An isoleucine on a helix of the target, the transcription regulator Rrf2-like protein, lay at the heart of the site, with side chains from a nanobody's CDR1 and CDR3 loops gathered around it.

Target sequence: MVRTLKDAIILSEIKETPKTSEQIAESMRISKPHVTKSLSAMKKSGLVRGRGTYIITSKGRTHFDNTLRKIDGRP

Starting nanobody: QVQLAESGGGLVQPGGSLRLSCSASGGTGRILLMGWYRQAPGKQRELVASIIGRRGSNTNYADSVKGRFTISRDNVEKRVYLEMNNLKPEDTAVYYCNAFAAGKLYWGQGTQVTVSS

Computed backbone of the complex, before any changes:
């Protein structure tokens, strides 16, 4: 299950437009391996779909919204 | 280390408006998300609005503030704003700015917004 803000931000990158892992990594200025690892886990959980180009699912949109509502970082 | 500073809070009558500002300083990484959360006494902290990325179109709002509040971002100055219109007593809370950068979530100290006649 995806539970971090990094994963939520990855989901937000494809919320409106499908993107490759390379496009997501470039936009976020983080490593492609980290993006690919997160996308693989989210695909197994049904949050995203696709091959090469990733698309958010309705379950993924719900997960994104819930993550923003339940911030778990400490001030 | 990213440091956040809020300003713009205060006392306002119902129906009034306020503009909150939050500036980020320090750190070397890109700020991927900035947002506003609020906490009223005895209640849990809740999302007000967030803005993700640089384009300003990836915004998210709590249902209770949609149509009344607008979040915006100035990428050059590393600032985020919350324009609050048609304020209601239930909007009374401490408003916290946050930012996600370099794998960490940073919070400001909070600014009090009080809506009371």
């Amino acid at each position: 299950m995806v539970r971090t803000l990094k994963d939520a931000i990855i989901l937000s990158e494809i919320k409106e437009t499908p993107k490759t892992s390379e496009q997501i990594a470039e936009s976020m200025r983080i490593s492609k391996p980290h993006v690919t690892k997160s996308l693989s886990a989210m695909k197994k959980s049904g949050l995203v779909r696709g091959r090469g180009t990733y698309i958010i699912t309705s379950k993924g949109r719900t997960h994104f919204d819930n993550t923003l509502r339940k911030i778990d970082g400490r001030p | 280390q990213v440091q956040l500073a809020e300003s713009g809070g205060g006392l306002v009558q119902p129906g009034g408006s306020l503009r909150l500002s939050c500036s980020a300083s320090g750190g070397t990484g890109r700020i991927l998300l900035m947002g506003w959360y609020r906490q009223a006494p005895g209640k849990q902290r809740e999302l007000v609005a967030s803005i993700i990325g640089r384009r300003g179109s990836n915004t998210n709002y709590a249902d209770s503030v949609k149509g009344r509040f607008t979040i915006s971002r100035d990428n050059v100055e590393k600032r985020v704003y919350l324009e609050m219109n048609n304020l209601k007593p239930e909007d009374t809370a401490v408003y916290y700015c946050n930012a996600f950068a370099a794998g960490k979530l940073y919070w400001g100290q909070g600014t009090q917004v009080t809506v009371s006649s």

All structures and outcomes here were computed, and none was confirmed by experiment. Residues are numbered sequentially along each chain, without an antibody numbering scheme.

That isoleucine, target I9, formed a nonpolar surface with L5, M28, F64, L68 and I71, bordered by the basic K6, K15 and R29. The binder covered it with its loops and with framework residues such as Y37, R45 and W107. Each candidate was made from, and compared with, the best design so far, called the incumbent.

Candidate 1 combined L32F in CDR1 with I52V and N58H in CDR2, and was predicted to weaken binding greatly. Binder L32 had rested on target I9 and M28, I52 had met target S12 and F64, and N58 had grazed the surface. The variant could not be placed reliably, so the damage could not be traced to one edit.

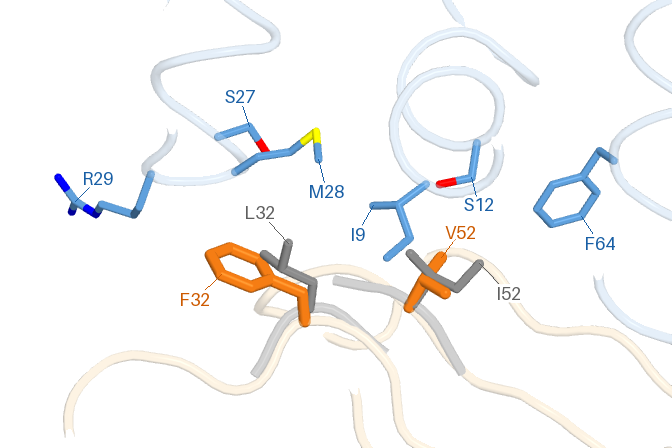
L32F and I52V overlaid on the earlier pose near target I9, M28 and F64, with old side chains gray, new ones orange and target residues blue. In every panel, a dashed line is a polar contact in that particular model; the discussion ignores those that don't recur across predictions.

Candidate 2 carried L32Y, L33A and the CDR3 edit F100V, a set computed to be strongly unfavorable. The original side chains had all touched target I9. No dependable pose emerged, but shrinking binder positions 33 and 100 plausibly left that hydrophobic patch poorly covered.

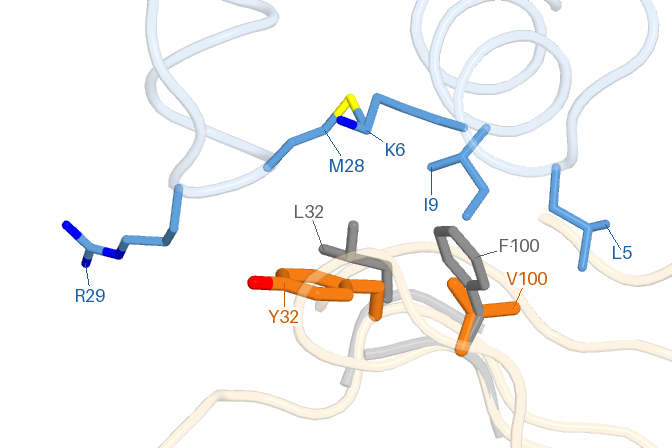
L32Y and F100V overlaid on the earlier pose near target L5, K6, I9 and M28.

With L105V in CDR3, candidate 3 left predicted binding essentially unchanged. The leucine had touched target L5, whereas valine touched target I71, which binder W107 ceased to contact. This looked like an even exchange of nonpolar contacts, and the starting design remained the incumbent.

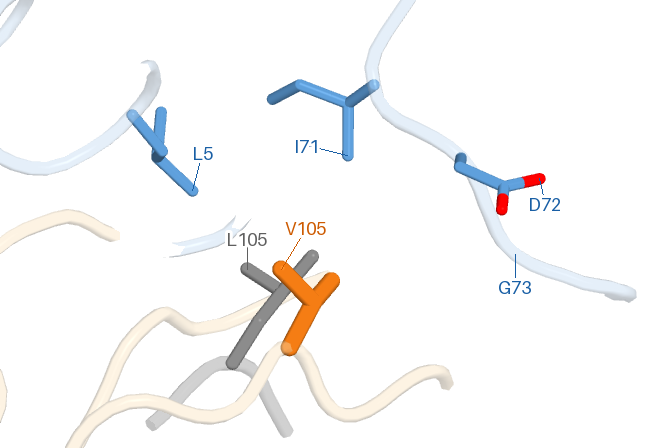
L105V beside target L5 and I71.

Candidate 4 made the single edit F100L and reduced predicted binding. The binder's phenylalanine had spanned target L5, K6 and I9, and with leucine the pose became uncertain. Hydrophobicity alone seemed insufficient here, perhaps because a broad ring covered the helix more fully.

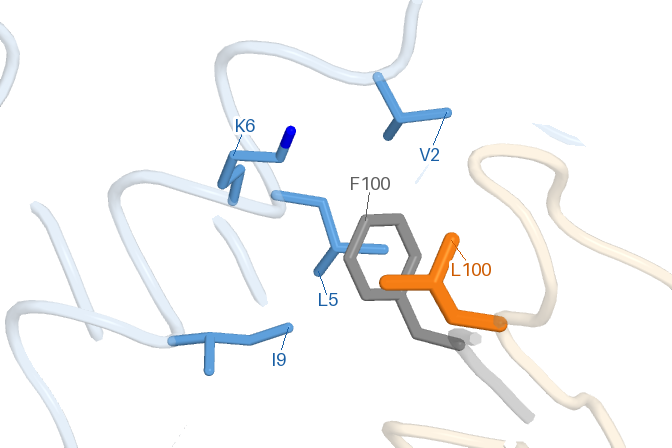
F100L beside target L5, K6 and I9.

Candidate 5 joined T28S and R30P in CDR1 to G103D in CDR3, and was predicted to strengthen binding. Binder R30 had hydrogen-bonded to the backbone of target S27 but held its positive charge near target R29. Proline gave up the bond and the charge while still touching R29. Binder D103 formed a salt bridge with target K6 where glycine had made no lasting contact, and position 28 stayed out of the interface. Better charge matching was a likely cause, though no edit was isolated. All three were carried forward.

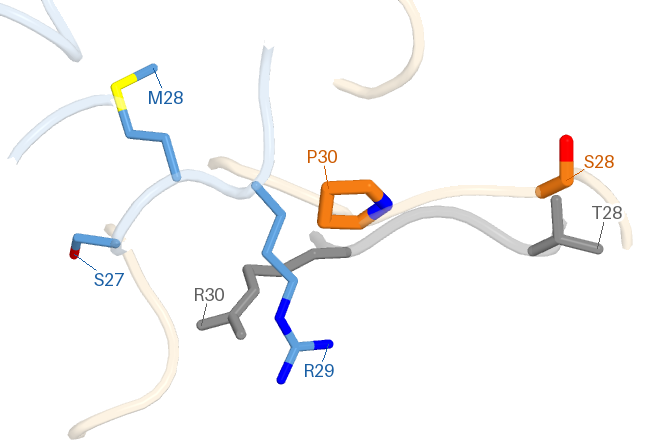
R30P and T28S near target S27, M28 and R29.

The CDR3 edits N98D, F100Y and D103L of candidate 6 were computed to be unfavorable. Binder N98 had only brushed target I71, while F100 had lain against the helix bearing I9. The new arrangement was unresolved, but leucine could not have kept the salt bridge to target K6.

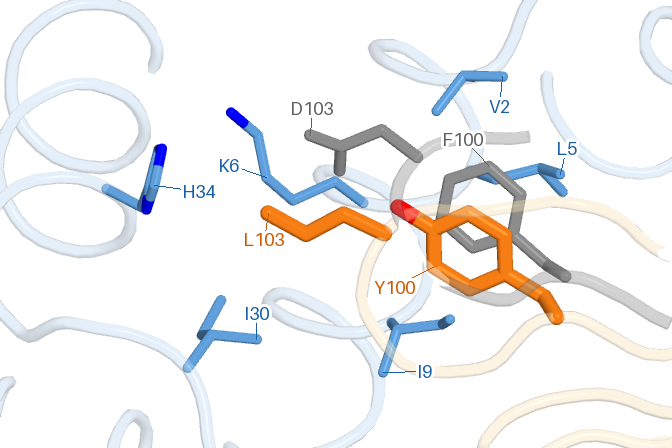
F100Y and D103L beside target L5, K6 and I9.

In candidate 7, P30E, D103E and L105K sharply reduced predicted binding, and no trustworthy pose was found. In the incumbent, binder P30 touched target R29, D103 paired with target K6, and L105 leaned on target I71. A charged lysine at that last, nonpolar contact may have been costly, although either glutamate could have contributed.

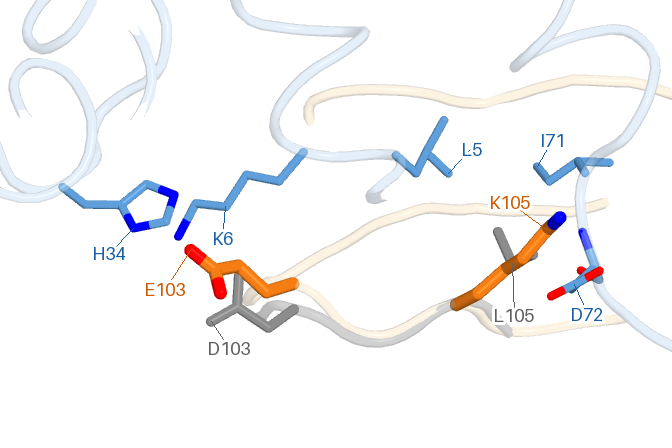
L105K and D103E overlaid on the earlier pose near target L5, K6 and I71.

Candidate 8 introduced N58D alone and was predicted to strengthen binding greatly. The incumbent's asparagine hydrogen-bonded to target S12. Aspartate kept that bond, settled against target K15 and formed a salt bridge with it, while binder I52 gained contact with target L68. A side chain of nearly the same shape had apparently supplied the charge that the lysine lacked as a partner. This candidate became the incumbent.

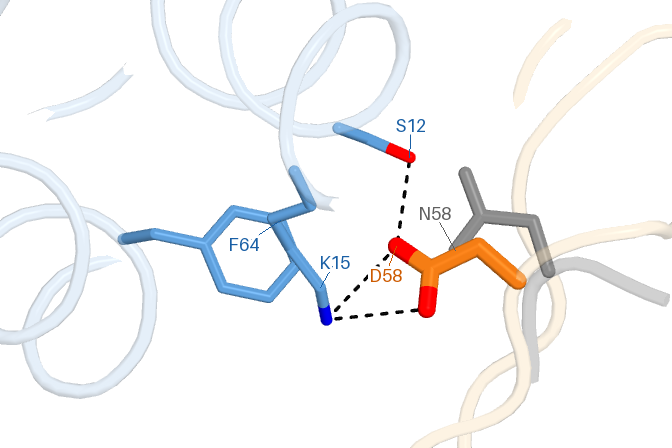
N58D beside target S12, K15 and F64.

Candidate 9 brought together S50G and R54W in CDR2 with L105Q, and was computed to be highly unfavorable. Binder S50 had scarcely reached target L68, but R54 had hydrogen-bonded to the backbone of target S27, and L105 had covered target L5 and I71. Disturbing these contacts may have mattered, though no reliable structure was available to show it.

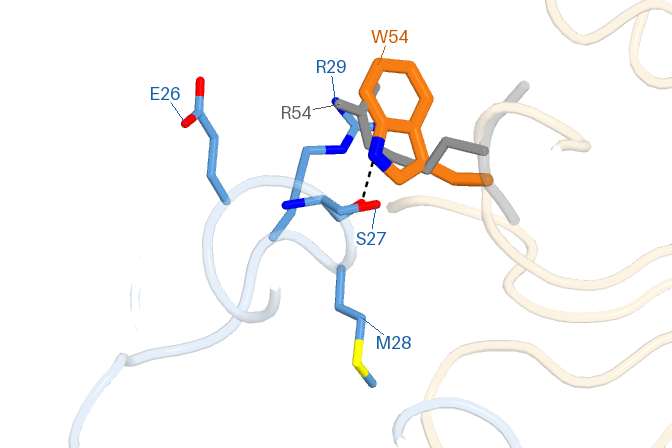
R54W beside target S27, M28 and R29.

L32Y by itself, in candidate 10, reduced predicted binding. Tyrosine retained the leucine's contacts with target I9 and M28 and added a hydrogen bond to the M28 backbone, but neighboring binder L33 lost its hold on I9. The new bond apparently did not repay the disturbed packing.

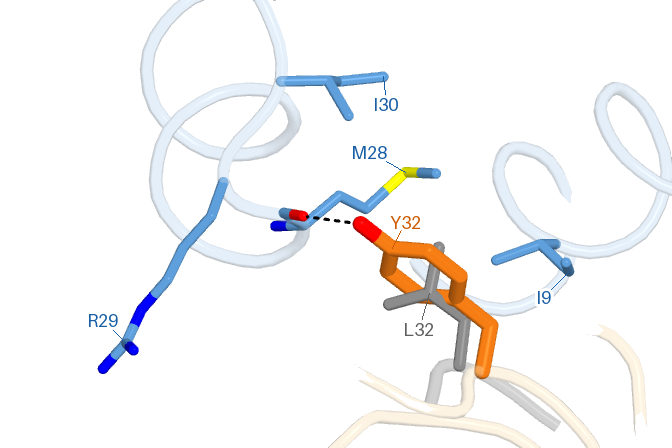
L32Y beside target I9 and M28.

Candidate 11, with L32Y, L33M and the CDR3 edit A102I, was predicted to weaken binding severely. The binder shifted: Y32 moved to target L68, I71 and D72, M33 met target L5, and the formerly uninvolved position 102 lay on target F64 and L68. Binder I52 lost target I9 and L68. The new isoleucine may have competed for that hydrophobic surface and encouraged a poorer arrangement.

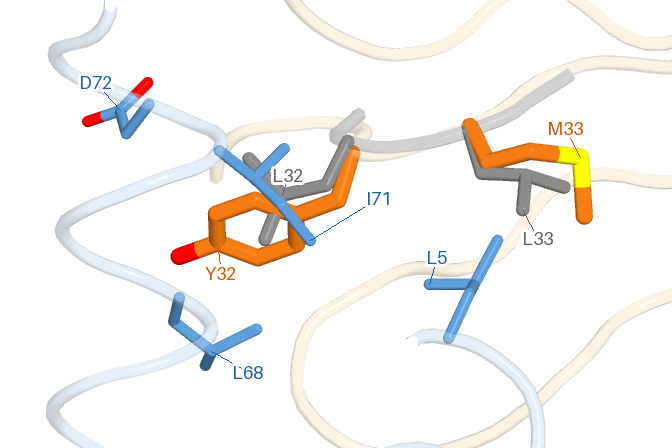
L32Y and L33M near target L5, L68, I71 and D72, with the old binder overlaid on the new pose.

For candidate 12, I52S, D103G and K104R greatly reduced predicted binding. The pose was indeterminate, but the chemistry suggested two losses. Serine was too small and polar to replace binder I52 against target I9, F64 and L68, and glycine could not pair with target K6. Binder K104 had made no persistent contact.

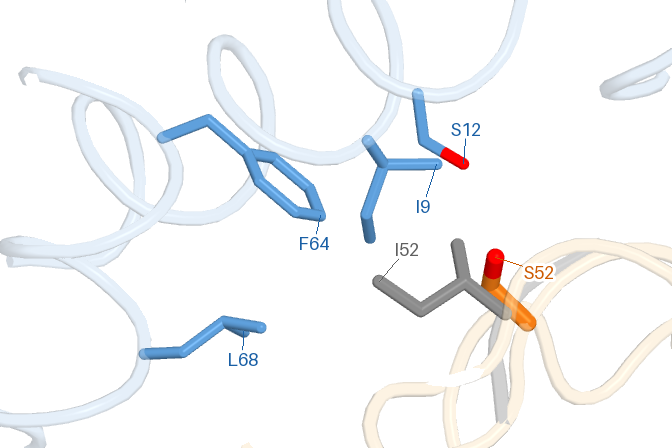
I52S overlaid on the earlier pose near target I9, S12, F64 and L68.

Candidate 13 carried only L33M and was computed to be roughly neutral. Methionine touched target L5 in place of I9, and binder W107 picked up target R74. Position 33 seemed to tolerate a flexible nonpolar replacement, but candidate 8 stayed the incumbent.

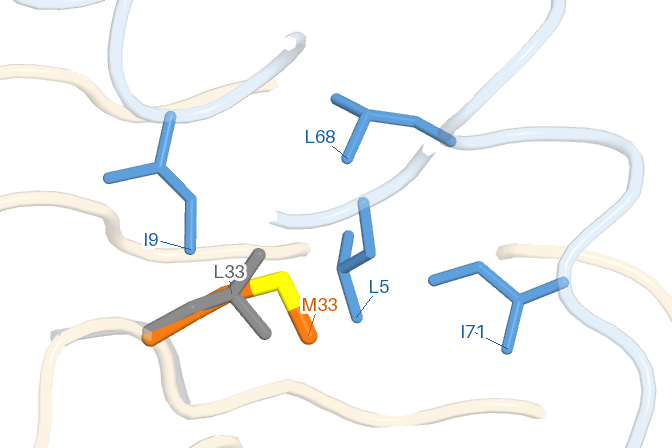
L33M among target L5, I9, L68 and I71.

P30Y, A102G and D103G made up candidate 14, which was predicted to weaken binding markedly. Binder Y30 reached target M28 as well as R29, but R54 lost its packing against R29, and position 102 remained uninvolved. Binder G103 merely grazed target V2. The missing salt bridge to target K6 was a likely cost, and adjacent glycines may also have loosened the loop.

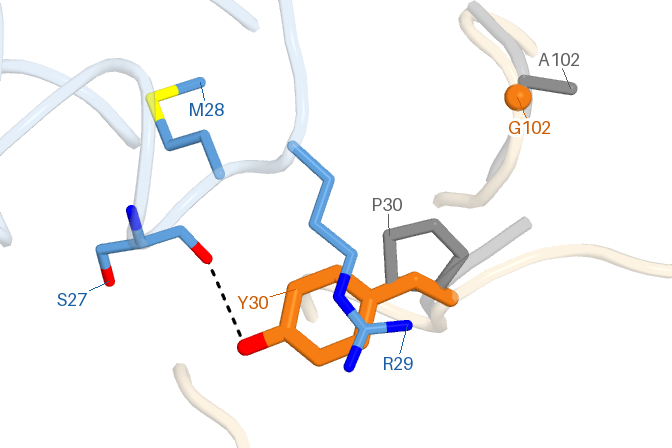
P30Y and A102G, shown with target S27, M28 and R29.

Candidate 15 combined L32V, L33W and R54Y, and was computed to be very unfavorable. Binder W33 spread across target L5, I9, L68 and I71. However, V32 no longer reached target M28, and Y54 touched target R29 without the backbone bond to S27. Wider coverage at the center evidently did not ensure a better interface.

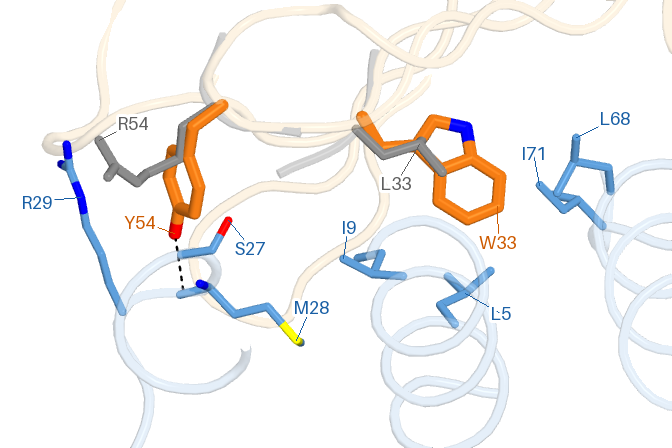
L33W and R54Y near target L5, I9, S27, R29, L68 and I71.

Candidate 16, with L32Y, L33M and the CDR3 edit A101I, improved predicted binding. Binder Y32 kept target I9 and M28, added K6 and hydrogen-bonded to the M28 backbone, while M33 moved from target I9 to I71. Binder I52 lost target I9 and S12, and position 101 made no stable contact before or after. Since L32Y alone had been unfavorable and L33M neutral, the gain seemed to depend on context, possibly through an effect of I101 on loop shape. The contacts did not settle this. All three edits passed into the new incumbent.

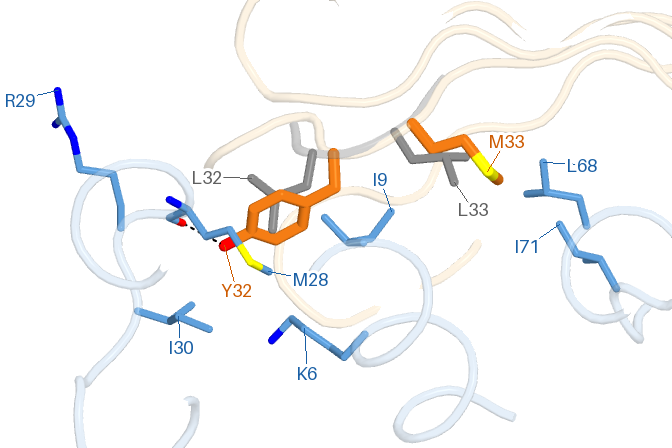
L32Y and L33M among target K6, I9, M28 and I71.

In candidate 17, I52Y, R54H and F100M were predicted to weaken binding substantially. Binder Y52 traded target L68 for S12, H54 lost the backbone bond to target S27, and M100 fell short of target I9. Binder D58 also lost its links to target S12 and K15, perhaps because the bulky tyrosine crowded it.

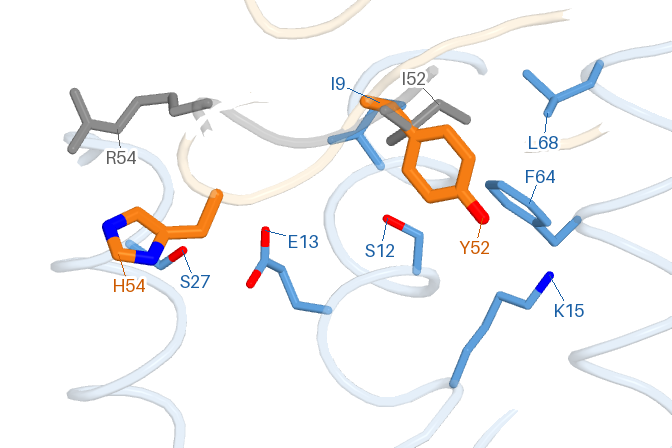
I52Y and R54H near target S12, K15, S27 and F64.

Candidate 18 introduced P30Y, I52V and D103N, and predicted binding was steeply reduced. The nanobody adopted a different pose. Binder position 30 left the edge of target M28 for I71 and D72, V52 met target I71 instead of F64 and L68, and N103 lay on target F64. Losing the charge that paired with target K6 may have helped to release the original orientation.

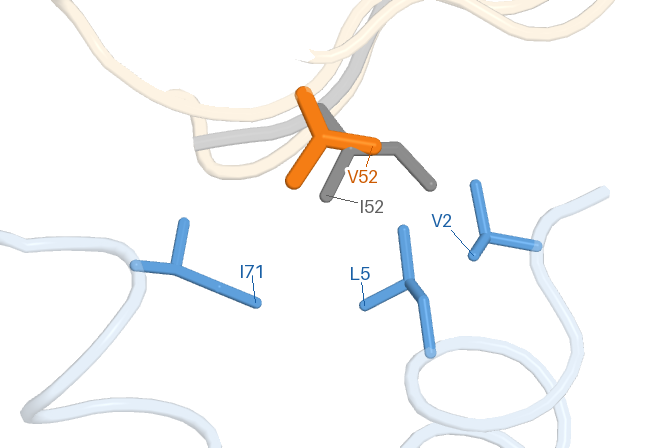
I52V near target V2, L5 and I71, with the old binder overlaid on the new pose.

Candidate 19 contained P30L, R54T and F100Y, and was computed to be unfavorable. Binder L30 gained target R29, and T54 kept the bond to target S27 but gave up packing on M28 and R29. Neither Y100 nor Y32 of the binder still rested on target K6. These losses seemed to outweigh any relief from removing the arginine's charge.

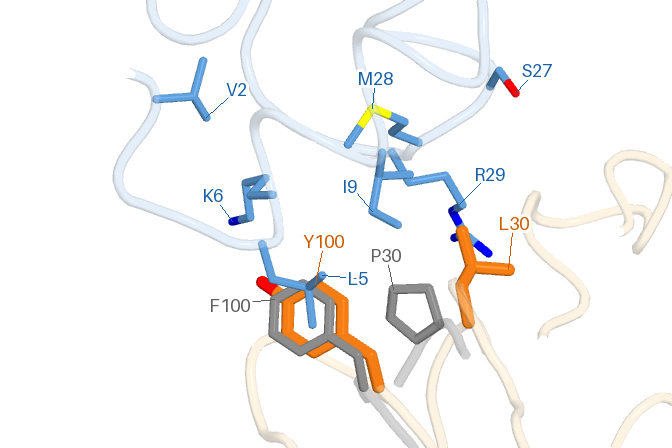
F100Y and P30L near target L5, K6, I9 and R29.

The best design overall was candidate 16, carrying T28S, R30P, L32Y, L33M, N58D, A101I and G103D. Its interface was modelled with confidence, and its predicted binding was greatly improved over the start.

Final nanobody: QVQLAESGGGLVQPGGSLRLSCSASGGSGPIYMMGWYRQAPGKQRELVASIIGRRGSDTNYADSVKGRFTISRDNVEKRVYLEMNNLKPEDTAVYYCNAFIADKLYWGQGTQVTVSS

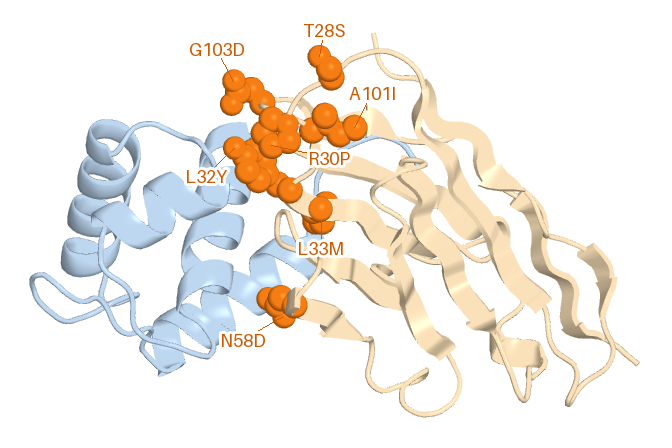
The final complex, with the target pale blue, the binder pale orange and side chains that differ from the start as orange spheres.

For this target, the predictions favored a hydrophobic center flanked by acidic side chains facing the target's lysines. The clearest case was binder D58, which engaged target S12 and K15. Binder D103 paired with target K6, and every candidate that replaced it fared worse, though always alongside other edits. At the center, the preferred binder residues were phenylalanine at 100 over target L5, K6 and I9, isoleucine at 52 against target F64 and L68, and medium-sized nonpolar side chains at 33 and 105. Tyrosine at 32 was favored only together with M33 and I101. Around these, binder R54, Y37 and R45 hydrogen-bonded to the target backbone, and N60 to target K15.

The predictions disfavored swapping the binder's F100 ring for leucine. They also disfavored combinations that resized I52, replaced R54, put a polar residue at 105 or shifted the nanobody from its pose, where new contacts came at the expense of established ones.